Minibinder substitutions against a Neisseriaceae HNH endonuclease

An aspartate grouped with tyrosines and methionines was the most distinctive residue of the site, which otherwise consisted largely of polar and glycine-rich loops. The target was an HNH endonuclease from Neisseriaceae, possibly a single domain of the full protein, and the binder was a 72-residue minibinder. All structures and binding effects described here were computed rather than measured, so however plausible, they remain predictions.

Target sequence: MPIKNLAVGNILTNRELMDRFKVSNSGGMRRGHQTNSLVLVHNTTSSTTDSIYHDEWKVVNGKRILHYTGMGQVGDQDINFSQNKTLSESNMNNVNIYLFSNDAPNSYKYEGKVRLSSSPYSAQQKDKNGELRKVYVFPLELI

Starting binder sequence: MDKVKLDLYPEDKGVDVEVFINGKYAMFVPVPFTEENKEFIKYLIKFEKKQLKMKPKKLLKKLKKLEKKYGR

The predicted pose of the binder on its target:
């Protein structure tokens, strides 16, 4: 099933997401080398209250910007590690970024393609051990 | 017996590992270049080149642990 036939608001199962994008079955930053894609998952359910990633939508000048926390579970995050680098360089690396919201188990709603709206910035957030550490936050706008 | 294929993508700070089981995409594992992972990365390279004959269950268990540790 081609990616370009995916319409905003379509809901995929996890298996369909994996098969269409050739990405992992878990995680919020799922790289698909075979499809030249990066799938971002924004989990909006209370069942993720133990999540260490504090993604949130903000409205700036009438425009919705998703502030998306990078990868790294313990200690300071590295902007150059894995998909943090892919996302931070996405304005130059030609990787297509697709945003999904996970509102219920096995339910991934396609929100659209995104791009960096501004440079990533650092912030202090607790890691999975409860210790403050540096994270990187990626401001993303829908295209 | 499951057929496991790995595709490795070296990056600046580690190796991205794509895992296929019986031709289907199964998982993505970012493995950082650390002393702890050094020998396992060497093993992954040999496995991708099909230079190792090993039961894939142990390999998949290790990769799953690393996915949980280093994934988002």
């Amino acid at each position: 099933m081609p990616i370009k036939n995916l319409a905003v608001g379509n809901i995929l199962t996890n298996r369909e997401l994996m098969d269409r994008f050739k990405v992992s079955n878990s995680g919020g930053m799922r790289r698909g080398h075979q499809t030249n894609s990066l799938v971002l998952v924004h989990n909006t359910t209370s069942s993720t209250t133990d999540s260490i990633y504090h993604d949130e939508w903000k409205v700036v000048n009438g425009k919705r910007i998703l502030h998306y926390t990078g990868m790294g579970q313990v200690g300071d995050q590295d902007i150059n590690f894995s998909q943090n680098k892919t996302l931070s360089e996405s304005n130059m690396n030609n990787v297509n970024i697709y945003l999904f919201s996970n509102d219920a188990p096995n339910s991934y709603k396609y929100e659209g393609k995104v791009r960096l709206s501004s440079s990533p910035y650092s912030a202090q957030q607790k890691d999975k051990n409860g210790e403050l550490r540096k994270v990187y936050v990626f401001p993303l706008e829908l295209i | 017996m499951d057929k496991v294929k790995l595709d490795l993508y070296p990056e600046d700070k580690g190796v991205d590992v794509e895992v296929f089981i019986n031709g289907k995409y199964a998982m993505f594992v970012p493995v950082p270049f650390t002393e702890e992972n050094k020998e396992f990365i060497k093993y992954l390279i040999k496995f991708e080149k099909k230079q190792l004959k090993m039961k894939p269950k142990k390999l998949l268990k290790k990769l799953k642990k690393l996915e949980k540790k280093y994934g988002r």

In the starting model, the binder's C-terminal R72 reached that aspartate, the target's D55, while the end of the binder's second helix ran along the loop containing the target's Q73. The binder's strands faced the target's K22 to S24, R31, H33, Q34 and F81, and a binder loop approached the target's D78 and K85. Each variant was made from, and compared with, the best design up to that point, called the baseline. Substitutions always refer to the binder.

K13->E ranked worse than the starting design and was dropped. In its binder loop, the lysine had formed a salt bridge with the target's D78 and rested against N80 and F81. The glutamate variant could not be placed reliably on the target, so its contacts were unknown. Repulsion was a reasonable explanation, since the substitution replaced the partner of an acidic residue with another acid.

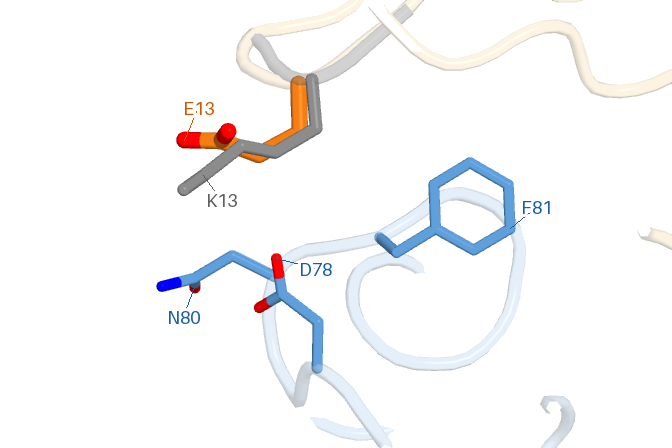
K13->E is shown beside the target's D78, N80 and F81, with the old side chain in gray, the new one in orange and target residues in blue. In every panel, a dashed line is a polar contact in that particular model; some don't hold up in repeat predictions, and the text doesn't count them.

R72->M underperformed in silico and was not kept. The arginine had lain against the target's G28, M29, Y53, Y68 and M71, paired its charge with D55, and hydrogen-bonded to Y68 and the backbone of T69. Methionine left the model without a dependable binding arrangement. It offered a long, flexible chain but no charged, hydrogen-bonding tip, which suggested that length alone was insufficient here.

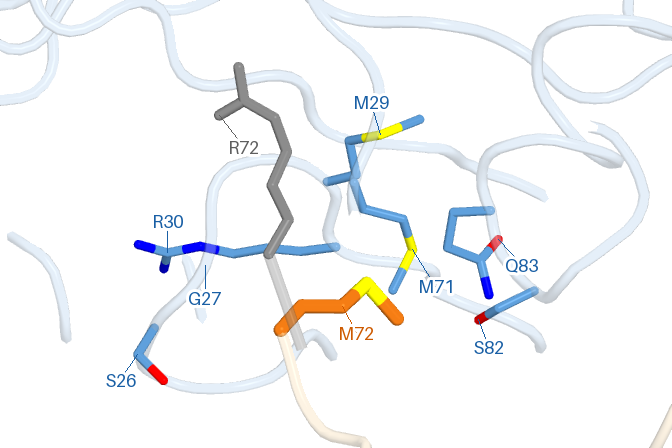
R72->M is shown with the target's S26, G27, M29, R30 and M71.

K68->R, in the second helix, ranked about level with the baseline, which stayed in place. Both residues hydrogen-bonded to the target's Q73 through the binder backbone, an interaction that a swap between basic side chains would be expected to preserve. The neighboring binder E67 lost its hydrogen bond to the target's S24, at no evident cost.

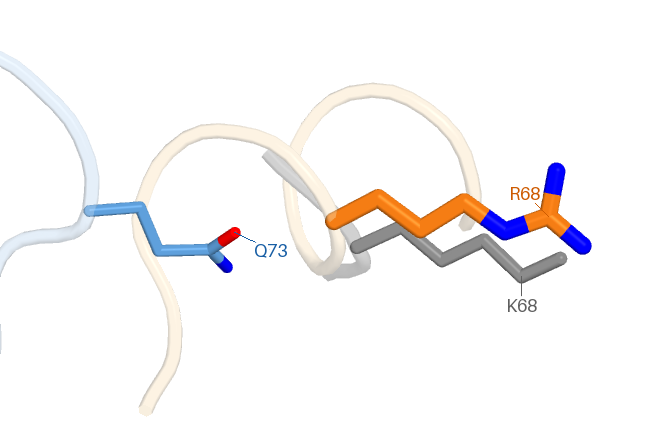
K68->R is shown next to the target's Q73.

F20->Y, on the second strand, was predicted to improve binding and became the baseline. Phenylalanine had rested on the target's Q34, whereas tyrosine only grazed it. Elsewhere, the backbones of binder A26, K68 and G71 gained hydrogen bonds to the target's N25, K128 and Y53, respectively. Binder E18 lost its bond to the backbone of the target's H33, and binder E67 its bond to the target's S24. A hydroxyl suits a polar neighbor such as glutamine, but the local contact did not explain the gain, which may have come from a shift in how the binder sat.

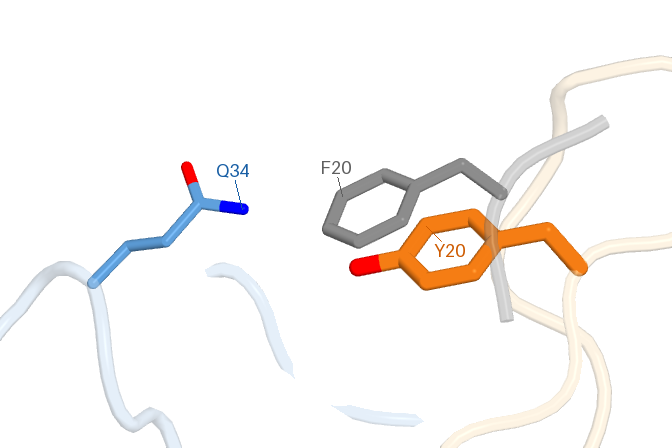
F20->Y is shown next to the target's Q34.

With E11->Q, the design was less likely to bind, by the model, and the glutamate was retained. Either residue at this loop position made only marginal contact with the target's H33. Binder E18 recovered its bond to that histidine's backbone, but binder F28 left the target's Q83 and binder K68 lost its backbone bond to the target's K128. Removing the charge may have acted indirectly, as nothing at the position itself accounted for the result.

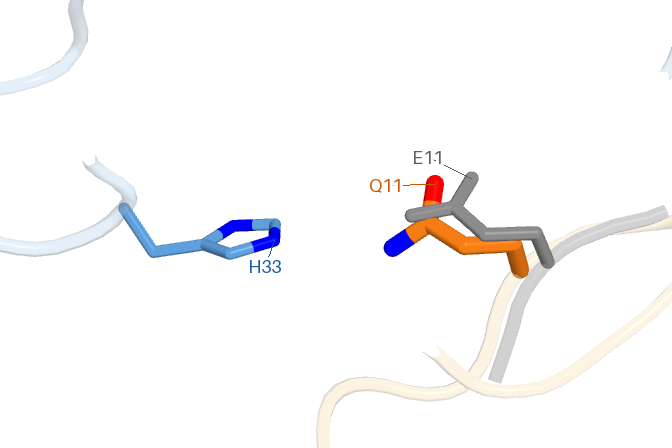
E11->Q is shown near the target's H33.

Y25->L, on the third strand, outperformed the baseline in silico and was carried forward. Tyrosine had spread across the target's K22, V23 and S24, while leucine covered only V23 and S24. Binder G71 gained a main-chain hydrogen bond with the target's G72, and binder A26 lost its bond to the target's N25. A compact aliphatic side chain plausibly fitted against the valine more comfortably than a ring, despite touching less of the target.

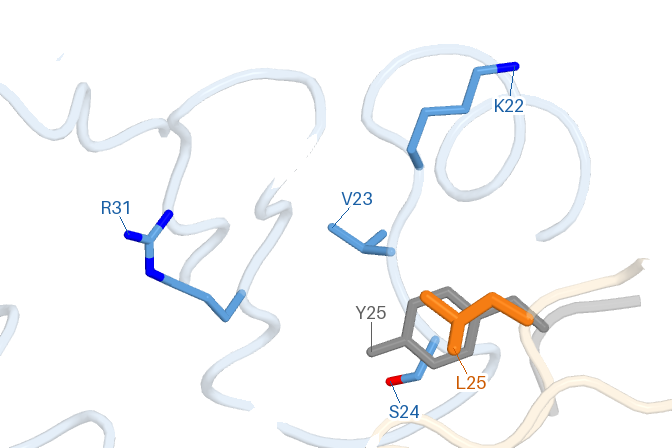
Y25->L is shown with the target's K22, V23, S24 and R31.

The adjacent substitution K24->E was predicted to strengthen binding, and it too entered the baseline. The lysine had held a positive charge close to the target's R15, and glutamate formed a salt bridge with that arginine. No other contact changes were noted, so turning a repulsion into an attraction was the likely source of the gain.

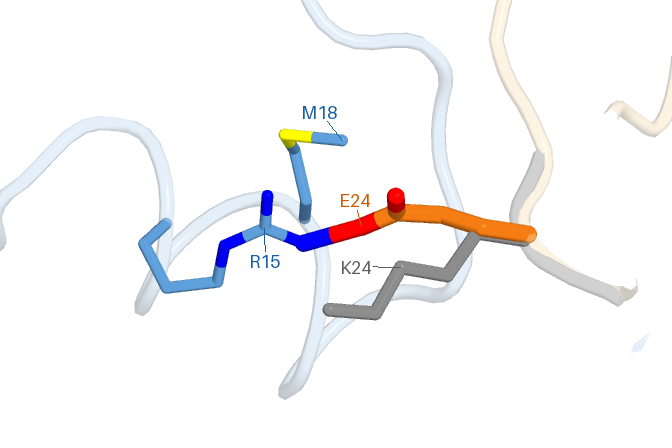
K24->E is shown with the target's R15 and M18.

E67->A ranked worse and was discarded. By this stage the glutamate, in the second helix, only brushed the target's S26 and Q73, and alanine kept just the faint contact with Q73. Such light contacts explained little, although a side chain this short may have left the space beside the target's S26 underfilled.

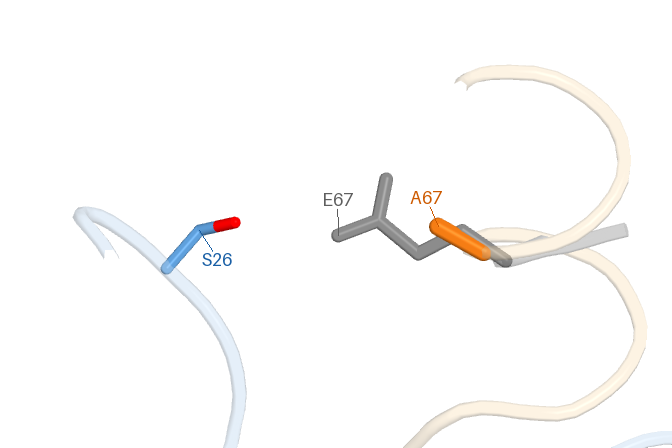
E67->A is shown near the target's S26.

P10->I, K53->Q and K69->I were introduced together and were predicted to impair binding, so none was kept. Binder positions 10, on the first strand, and 53, in a loop, had no persistent target contact before or after. In the second helix, I69 did what K69 had done, leaning on the target's V74 and making main-chain hydrogen bonds with Q73 and V74. The contacts gave no reason for the decline, and no single substitution could be blamed.

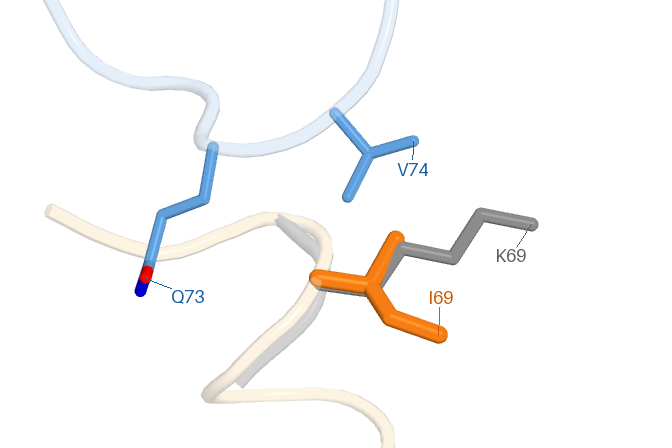
K69->I is shown with the target's Q73 and V74.

R72->L underperformed the baseline by a wide margin in silico and was rejected. The arginine's salt bridge to the target's D55 and its bonds to Y68 and T69 disappeared, and leucine merely skimmed S26, G27, Y53, M71 and Q73. Binder K13, L25 and F28 also lost contacts, while binder D16 and E18 gained them with the target's H33. As with methionine, a nonpolar residue apparently could not anchor this end of the binder.

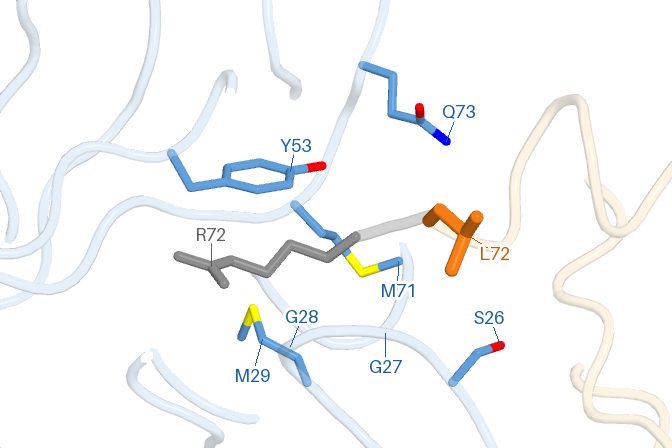
R72->L is shown among the target's S26, G27, G28, M29, Y53, M71 and Q73.

The model rated G71->T less likely to bind, and the baseline was unchanged. In the binder's short terminal loop, glycine had shared a main-chain hydrogen bond with the target's G72, whereas the threonine backbone bonded to Q73. Binder L25, F28 and K68 lost contacts with the target's S24, Q83 and K128, respectively. Glycine permits close approaches and backbone angles that a branched residue does not, which may have mattered directly before the binder's R72.

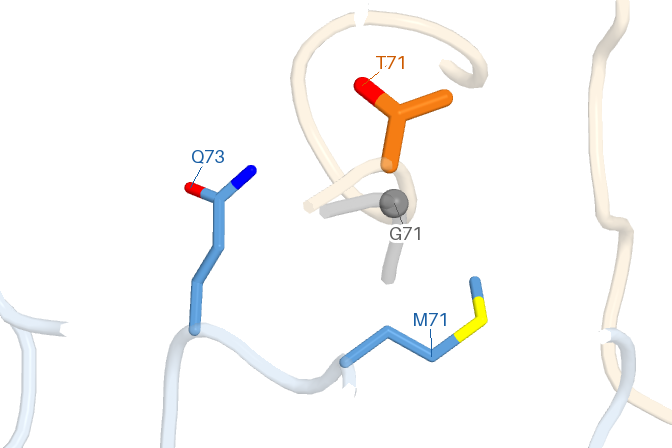
G71->T is shown with the target's M71 and Q73.

G71->W ranked far worse and was also set aside. Tryptophan lay against the target's S26 and G27 and made backbone hydrogen bonds to Y53 and Q73, but the glycine's bond with G72 was gone. Farther away, binder D16 exchanged the target's S82 and Q83 for H33, and binder K13 came off the target's F81. Making room for the ring seemed to displace the binder, outweighing the added local contact.

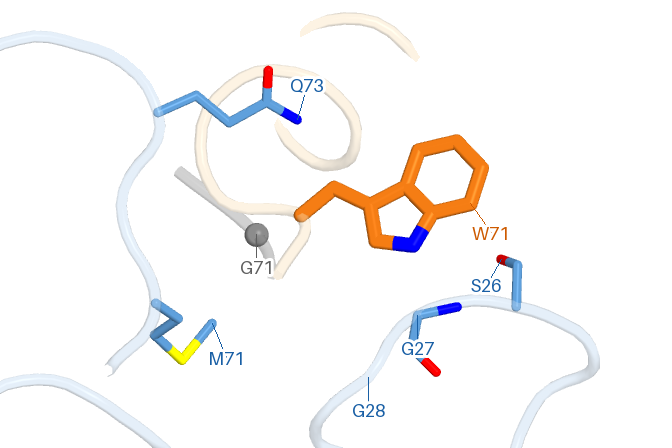
G71->W is shown with the target's S26, G27, G28, M71 and Q73.

The combination of K13->E, L25->F and G71->D was predicted to weaken binding greatly and was not adopted. Binder E13 put a negative charge near the target's D78 and, of the lysine's partners, still rested only on N80. Binder F25 touched the target's K22 and V23 instead of V23 and S24. Binder D71 bonded to the target's G27 backbone and to Q73 instead of G72, and binder D16 again moved from the target's S82 and Q83 to H33. The charge reversal and the loss of glycine both echoed earlier setbacks, but the contributions could not be separated.

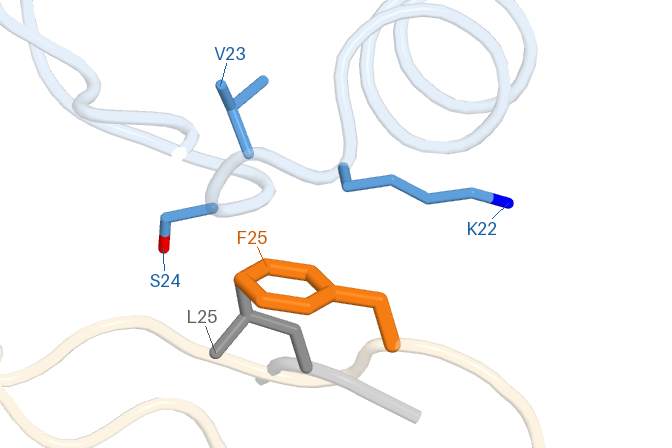
L25->F is shown with the target's K22, V23 and S24.

D7->K, A26->K and E67->W together ranked better, and all three joined the baseline. Binder position 7, on the first strand, had no lasting target contact with either residue. On the third strand, A26 had only grazed the target's S24 and N25; K26 made a main-chain hydrogen bond with N25, though its charge sat near the target's R15. Where E67 had hardly reached the target, W67 settled on the target's G27 and bonded to Q73 through its backbone. Binder L25 lost contact with the target's S24. A flat ring can cover the backbone exposed at a glycine, making tryptophan a plausible contributor, but the gain belonged to the set.

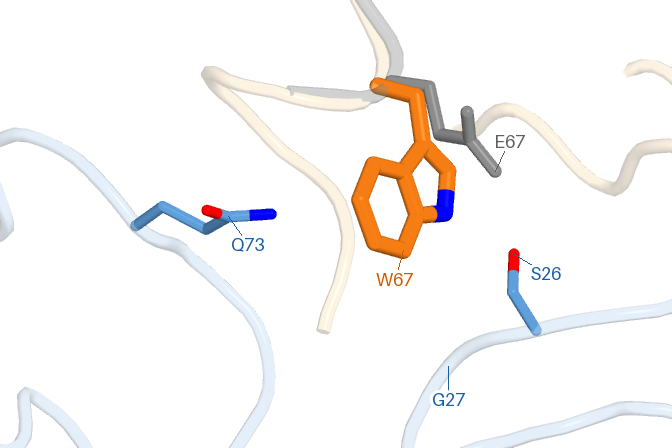
E67->W is shown with the target's S26, G27 and Q73.

After P30->H, on the third strand, the design was far less likely to bind, by the model, so proline stayed. It had nestled against the target's M71 and F81, whereas histidine contacted F81 and S82. Binder K13 lost the target's N80 and its salt bridge to D78, moving toward K85. The larger, more polar ring probably fitted this hydrophobic patch poorly and pushed the nearby binder loop out of position.

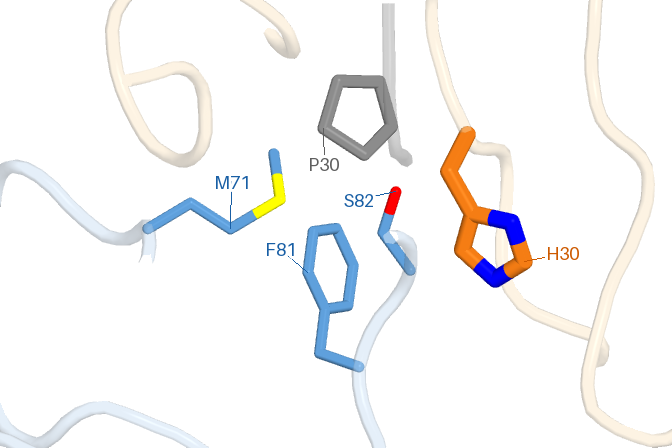
P30->H is shown with the target's M71, F81 and S82.

K53->Q, K68->E and K69->I left predicted binding essentially unchanged and were not carried forward. Binder position 53 stayed clear of the target, E68 kept the backbone bond to the target's K128, and I69 preserved the contacts with the target's Q73 and V74. Binder R72 no longer rested on the target's G28. Reliance on backbone bonds probably explained the tolerance at the helix end. The result also cast suspicion on P10->I in the earlier combination, although the baseline differed and K68->E was present here.

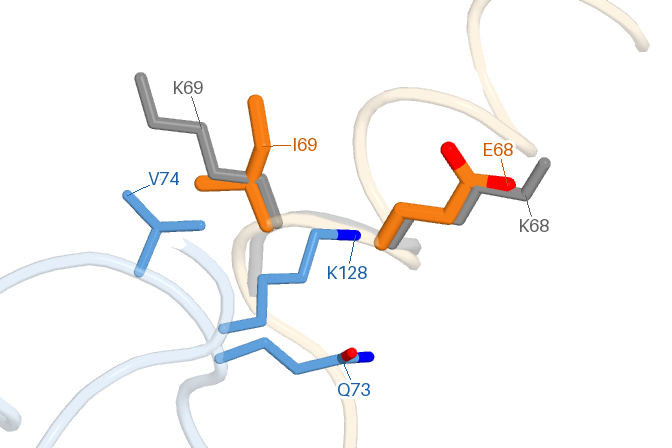
K69->I and K68->E are shown with the target's Q73, V74 and K128.

R72->S was predicted to impair binding severely and was dropped. Serine bonded to the backbone of the target's M29 and touched M71, but it lacked the arginine's interactions with Y53, D55, Y68 and T69. Binder K13 and D16 also lost contacts around the target's D78, F81 and S82. Taken with methionine and leucine, this suggested that the position needed both reach and a positively charged tip.

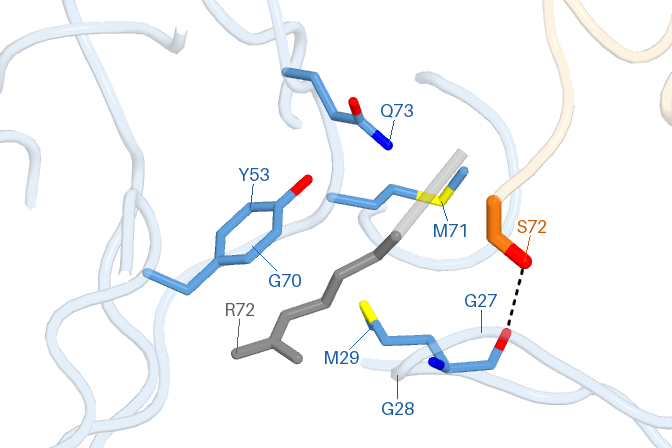
R72->S is shown among the target's G27, G28, M29, Y53, G70, M71 and Q73.

The best design overall carried D7->K, F20->Y, K24->E, Y25->L, A26->K and E67->W. It ranked far better than the start, and its interface was predicted with confidence.

Final binder sequence: MDKVKLKLYPEDKGVDVEVYINGELKMFVPVPFTEENKEFIKYLIKFEKKQLKMKPKKLLKKLKKLWKKYGR

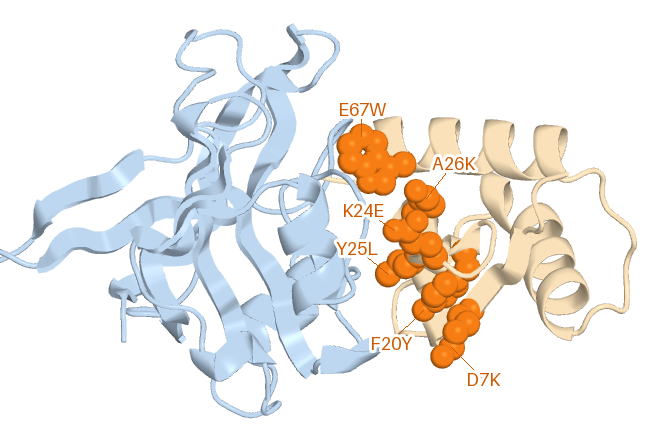
The whole final complex is shown with the target in pale blue, the binder in pale orange and the side chains that differ from the start as orange spheres.

Above all, the predictions favored an arginine at binder position 72, reaching past the target's methionines and tyrosines to D55, with a glycine before it. They also favored matched charges, with binder K13 opposite the target's D78 and binder E24 opposite the target's R15. Compact nonpolar residues suited the hydrophobic spots, namely binder P30 against the target's M71 and F81, and binder L25 against the target's V23. Binder Y20 was preferred to phenylalanine and hydrogen-bonded to the target's Q34 in the final model, while binder W67 over the target's G27 was supported only as part of a combination. Binder positions 68 and 69 worked mainly through their backbones and appeared tolerant of change.

The predictions argued against nonpolar or short residues at binder position 72, added bulk at 71, an acid at 13, histidine at 30, alanine at 67 and glutamine in place of E11. Extra contact with the target's H33 was not an encouraging sign: in the poorest variants, binder D16 repeatedly turned toward it while contacts around the target's D78, F81 or S82 were lost.